Interviewer: The target is a bacterial transcriptional regulator of the AlpA family: MSTSTSEGQILTIKQVADYLKVTERTIYRLAAAKRIPAFKVGGTWRFSRADIDSWIKQQSMEALDPSREEEYTGKSQINDGERK

The starting nanobody, numbered sequentially along its chain, is: EVQLVESGGGVVQPGGSLRLSCAASGFTIEDYHMHWVRQAPGKGPEWVSSIIDDEGRTLYADSVKGRFTISRDNSKNTLYLQMNSLRPEDTALYYCARTQFVFDEETLTLRRDIYSSQGTLVTVSS

Modelled complex:
Amino acid sequence: MSTSTSEGQILTIKQVADYLKVTERTIYRLAAAKRIPAFKVGGTWRFSRADIDSWIKQQSMEALDPSREEEYTGKSQINDGERK
Amino acid sequence: EVQLVESGGGVVQPGGSLRLSCAASGFTIEDYHMHWVRQAPGKGPEWVSSIIDDEGRTLYADSVKGRFTISRDNSKNTLYLQMNSLRPEDTALYYCARTQFVFDEETLTLRRDIYSSQGTLVTVSS
Repeated sequence: MSTSTSEGQILTIKQVADYLKVTERTIYRLAAAKRIPAFKVGGTWRFSRADIDSWIKQQSMEALDPSREEEYTGKSQINDGERK
Repeated sequence: EVQLVESGGGVVQPGGSLRLSCAASGFTIEDYHMHWVRQAPGKGPEWVSSIIDDEGRTLYADSVKGRFTISRDNSKNTLYLQMNSLRPEDTALYYCARTQFVFDEETLTLRRDIYSSQGTLVTVSS
């Protein structure tokens, strides 16, 4: 059993930058543009560990699963949202 | 020159184990997110596992959680996948990949630069 609360951990910009292997400035710009799950506490950006882990997992799946996209000619949209 | 060279594939019986290796050259694996991906015959690629920070934090697809273990040895610049309790549905071409997030200033998004190895075949059959 574990009493760790890593799923509930709140991350700083530095921690997220380390996670993504990018600069802190990049994280600032993503958060300001609402391109990464983020919220503010007292004017400072904060990030839910669980939201960031889910976001990274989704980014990895999208990058590595769709990488065979050319053979499907871009029309292999299996995801739900009906589209034309 | 960037290279990823994998090894360790082969034929194994259900319930067996294999350990895959992916040796990197031309870059340092700890500076990147490293992944294992598999592609079963007639299917699209399926993300299997990633190792994403300096302390070896790992993520797994639900289909392999508890059976597969990703690891790396930074001194040998090599990524590993220990596969235990193998099942016939694990049969696939397994390859490793390196990704790096690149900030796209025009869209204000992250793109991923991806470099993949050619793959090693794992066949699980009785």

Designer: All structures and effects on binding here are computed predictions, not measurements.

Interviewer: Is binding impaired by the binder changes Y32→L and T107→P?

Designer: Yes, it's predicted to be impaired, so the starting design stays. Y32 only grazes target K21, and T107 grazes target R35. The variant can't be placed reliably on the target, so contacts don't explain the loss.

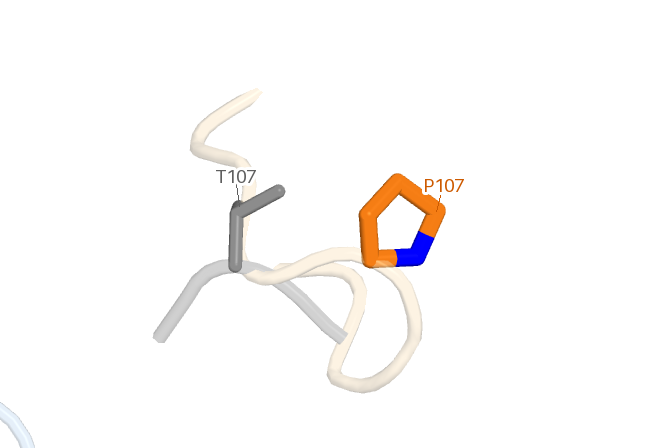
T107→P is overlaid on the earlier pose, old side chain gray and new orange, with no target residue (blue in close-ups) near enough to draw. Dashes in these pictures mark polar contacts in a single prediction; the discussion ignores those that don't recur across predictions.

Interviewer: With I52→M and R112→L, does the binder hold on as well as before?

Designer: Yes, and far better in the prediction. M52 keeps the contact with target I56 and also reaches target Y19. L112 still rests against target A63, giving up arginine's contact with Q59 and hydrogen bond to S60. Binder F101 gains target W55, while binder D53 eases off Y19. Better hydrophobic packing may explain the gain, though neither change is isolated. Both carry forward.

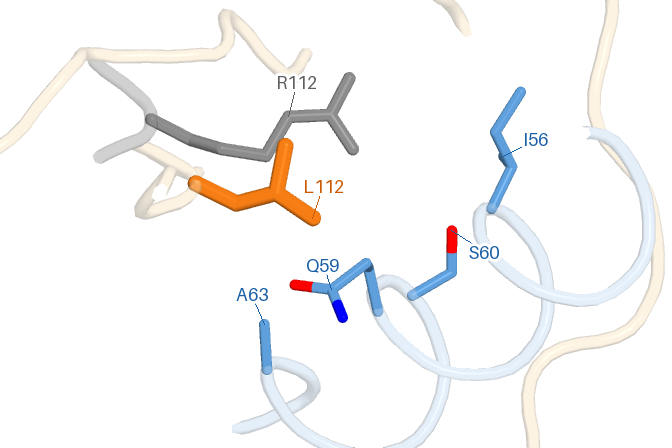
R112→L is shown with target I56, Q59, S60 and A63.

Interviewer: Is adding E30→S and D53→G better, worse or a tie?

Designer: Better for predicted binding, making this the best design so far. S30 only brushes target K21, and G53 brushes Y19 and K21. Nearby, binder D54 gains a salt bridge to K21, binder H33 moves its hydrogen bond from the backbone of target Y19 to that of L20, and binder R57 meets target D53. Removing two acidic side chains may let their neighbors settle more favorably.

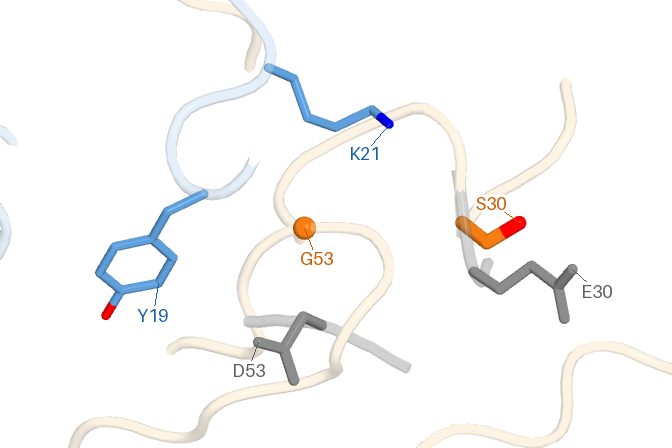
D53→G and E30→S are shown with target Y19 and K21.

Interviewer: How would you classify G53→Y, L108→I and I114→L: affinity-enhancing, affinity-reducing or neutral?

Designer: Affinity-reducing, as modelled, so they aren't kept. Y53 lies against target D18, Y19 and K21 and hydrogen-bonds to the D18 backbone. I108 keeps target A33, adding R29 and a backbone hydrogen bond to R35. But L114 loses target A63, retaining only L64, the pose shifts, and binder D54 loses its salt bridge. New contacts evidently don't guarantee a gain.

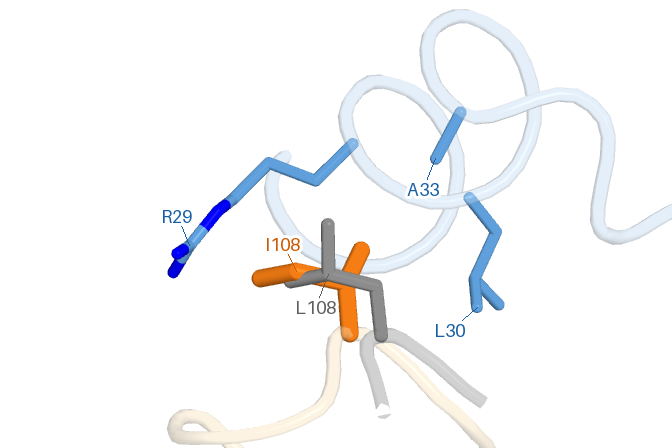
L108→I is shown with target R29, L30 and A33.

Interviewer: Would R57→Y with F101→W help or hurt the interaction?

Designer: It's predicted to hurt badly. Y57 replaces a like-charge encounter with target R49 by a hydrogen bond, but sacrifices the salt bridge to target D53. W101 adds target V22 to its contacts with L20, W55 and Q59. The binder shifts, losing contacts along the target helix at K57, Q59 and S60. The lost charge or the larger ring could be responsible.

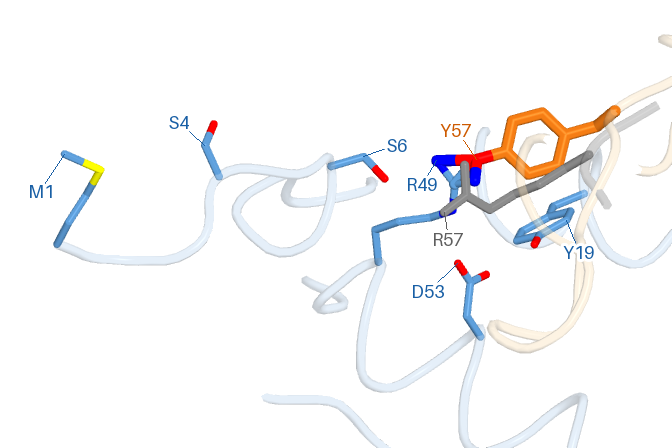
R57→Y is shown with target residues including Y19, R49 and D53.

Interviewer: Is binding impaired by just G53→Y and L108→I?

Designer: No, predicted binding is preserved, and the best design so far stands. The hydrogen bonds to target D18 and R35 return, perhaps offset by the shifted pose and lost salt bridge to target K21. This round differs from the earlier triple only in keeping binder I114, which implicates I114→L in that loss.

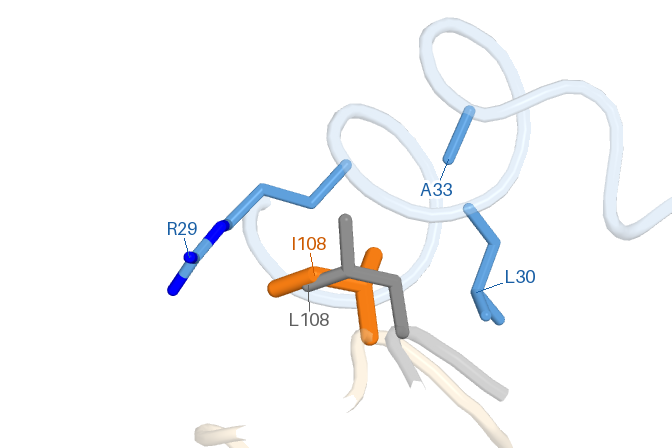
L108→I is shown beside target R29, L30 and A33.

Interviewer: Does a variant with T58→L and T107→V hold on as well?

Designer: About as well, by prediction, and neither is adopted. Binder position 58 has no lasting target contact with either side chain, and 107 still only skims target R35. Extra hydrophobicity seems to have little to act on there.

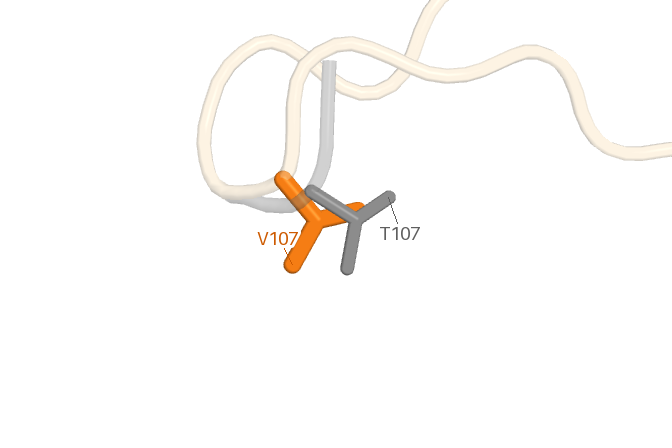
T107→V is shown with no target residue near enough to draw.

Interviewer: How would you tag H33→F, T58→L and L108→Q: better, worse or tie?

Designer: Far worse in predicted binding. F33 still touches target L20 but loses K21 and cannot make histidine's hydrogen bond to the L20 backbone. Polar Q108 lets go of target A33, L58 makes no stable contact, and the pose moves. T58→L is tolerated in the previous round, so I suspect the other two.

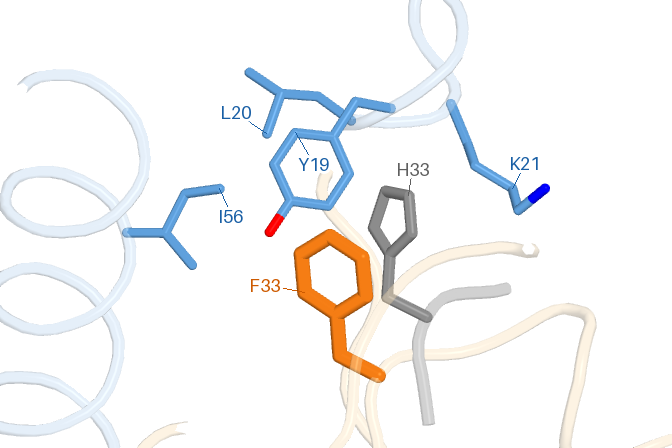
H33→F is shown with target Y19, L20, K21 and I56.

Interviewer: Is S50→R with I114→V affinity-enhancing, affinity-reducing or neutral?

Designer: The computed call is affinity-reducing. Where serine grazes target S60, R50 reaches target Y19 and hydrogen-bonds to it. Binder M52 trades Y19 for K21, and binder H33's hydrogen bond returns to the Y19 backbone. The shorter V114 loses target A63, as leucine does. Crowding around Y19 or thinner packing at A63 could explain it.

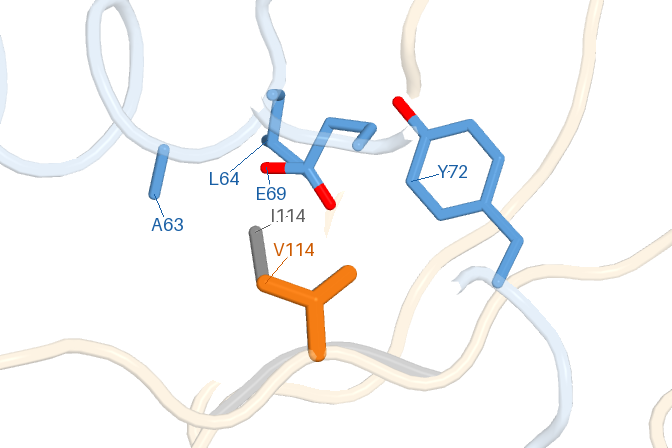
I114→V is shown with target A63, L64, E69 and Y72, the old binder overlaid on the new pose.

Interviewer: Would F103→L, E105→P and L112→F help or hurt?

Designer: They're expected to hurt a great deal. The F103 ring spans target T26, R29 and L30, whereas leucine reaches only T26. P105 loses the salt bridge to R29. F112 adds target S60 to Q59 and A63. A weaker grip on the helix carrying R29 is a plausible cause, though the changes aren't separated here.

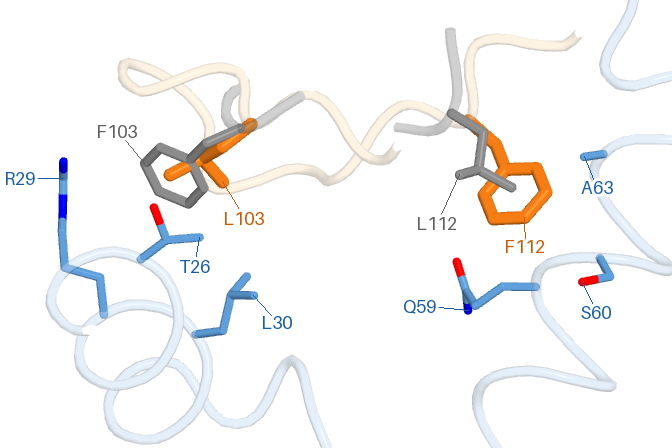
L112→F and F103→L are shown with target T26, R29, L30, Q59, S60 and A63.

Interviewer: Do S30→P and L110→F impair binding?

Designer: Yes, severely, in the prediction. P30 gains a backbone hydrogen bond to target K21, F110 touches target L30 and W55 just as leucine does, and binder E105 gains a salt bridge to target R25. Those contacts don't explain the loss. The ring might fit poorly, or proline might strain its loop.

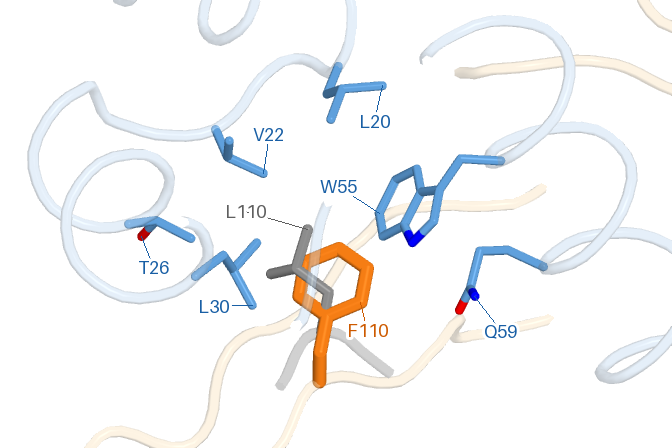
L110→F is shown with target L20, V22, T26, L30, W55 and Q59.

Interviewer: With Y32→F, S50→D and T58→V, does it hold on as well as before?

Designer: No, it's modelled to hold less well. F32 loses a faint contact with target K21, V58 stays unengaged, and D50 skims target I56 and S60. Binder H33 loses K21 and switches its hydrogen bond to the target Y19 backbone. An unpaired charge near hydrophobic I56 may be costly.

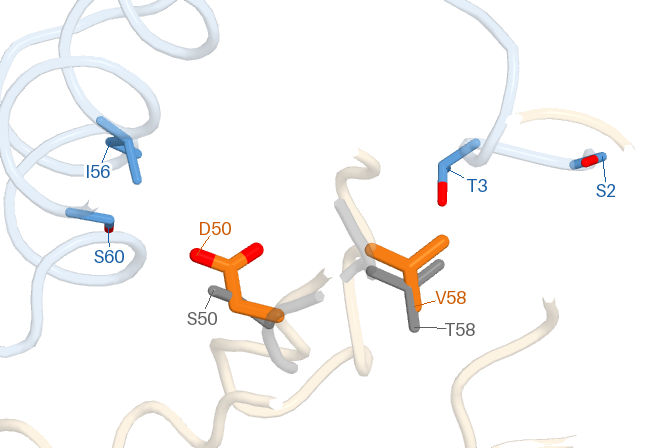
S50→D and T58→V are shown with target S2, T3, I56 and S60.

Interviewer: Better, worse or tie for H33→W with L59→E?

Designer: Much worse, as computed. W33 touches target L20 and I56 but loses K21 and the hydrogen bond to the L20 backbone. Binder L59 lies against target D53 and I56, while glutamate hardly reaches D53, whose like charge may repel it. Either change could do the damage.

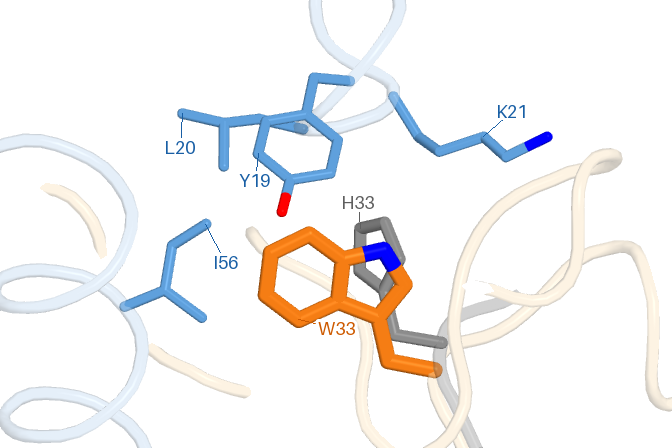
H33→W is shown with target Y19, L20, K21 and I56.

Interviewer: How do you classify the effect of H33→Y and L112→N on affinity?

Designer: Strongly reducing, by prediction. Y33 touches target L20 and hydrogen-bonds to the Y19 backbone, but loses K21. Polar N112 keeps target A63 and loses Q59. The pose shifts, and binder F101 leaves target W55. Every larger ring tried at 33 accompanies a large loss, suggesting histidine's size matters, though each comes with other changes.

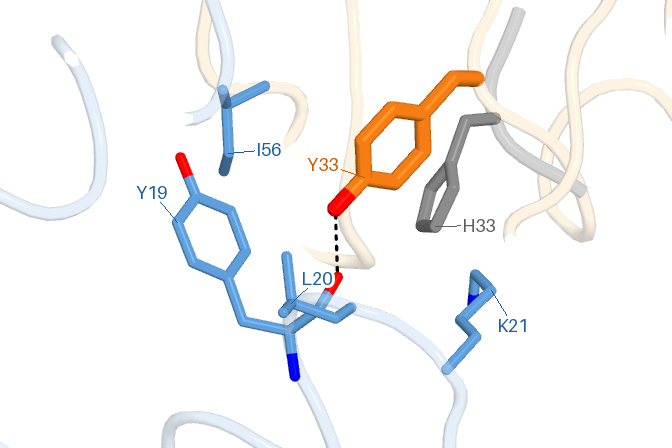
H33→Y is shown with target Y19, L20, K21 and I56.

Interviewer: Would S50→V, G53→Y and L108→I help or hurt?

Designer: They help predicted binding, and all three carry forward. Y53 covers target D18, Y19 and K21 and hydrogen-bonds to the D18 backbone, while I108 touches target R29 and A33. Binder D62 gains a salt bridge to target K57 and binder R57 a hydrogen bond to Y19, although binder D54 loses its bridge to K21. The other two changes tie without S50→V, so valine makes the difference in this setting. It has no persistent target contact and may act by positioning its neighbors.

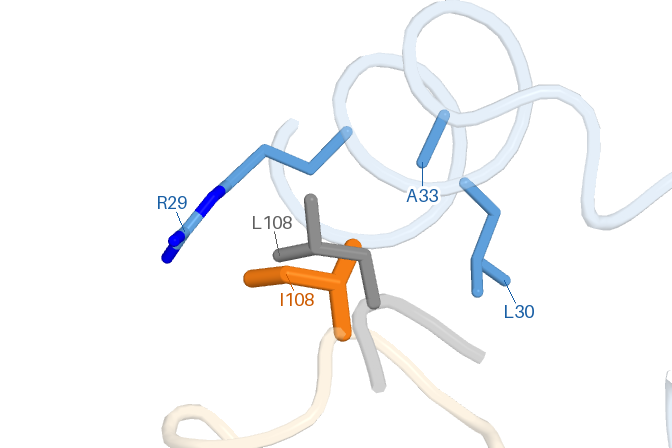
L108→I is shown against target R29, L30 and A33.

Interviewer: Is binding impaired by E105→P and I108→L?

Designer: No, it's predicted to be about the same, so the best design so far stays. P105 gives up the salt bridge to target R29, and L108 loses R29 while keeping A33. That bridge appears dispensable here, which points toward F103→L or L112→F in the earlier round containing E105→P.

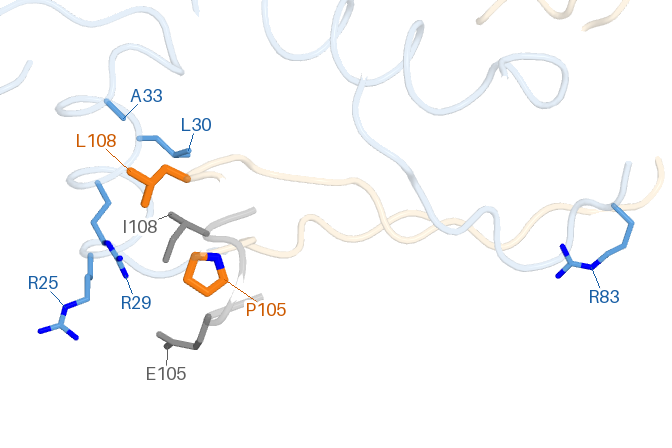
I108→L and E105→P are shown with target residues including R25, R29, L30 and A33.

Interviewer: Which design is best overall?

Designer: The one carrying E30→S, S50→V, I52→M, D53→Y, L108→I and R112→L. Its interface is confidently modelled, and its predicted binding is far better than the starting design's: EVQLVESGGGVVQPGGSLRLSCAASGFTISDYHMHWVRQAPGKGPEWVSVIMYDEGRTLYADSVKGRFTISRDNSKNTLYLQMNSLRPEDTALYYCARTQFVFDEETITLRLDIYSSQGTLVTVSS

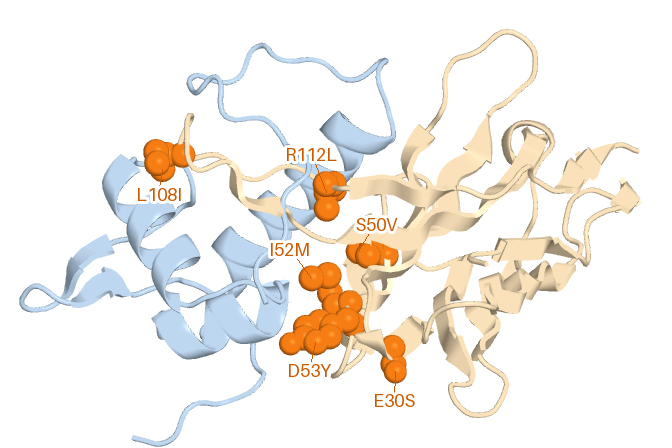
The final complex is shown with the target pale blue, the binder pale orange and side chains that differ from the start as orange spheres.

Interviewer: What does this target want from a binder?

Designer: The predictions favor closely fitted hydrophobic side chains along its helices. Binder F101, F103 and L110 cover the patch formed by target L20, T26, L30 and W55. Binder W47, L59, L112 and I114 follow the helix from target D53 to L64, and binder M52 links target Y19 and I56. At binder 114, isoleucine reaches target A63 where leucine and valine don't.

Around target D18 to K21, they favor a compact histidine at binder 33 hydrogen-bonding to the backbone, and tyrosine at 53 when paired with valine at 50. Binder R57 and D62 supply salt bridges to target D53 and K57, respectively. Binder 58 and 105 look more forgiving, and 108 accepts leucine or isoleucine.

They disfavor larger rings at binder 33 and 101, phenylalanine at 110 or 112, charges at 50 or 59, polar amides at 108 or 112, and giving up R57 or F103. Those warnings come from combined changes, so each is provisional, but overall the predictions reward a snug fit more than added bulk.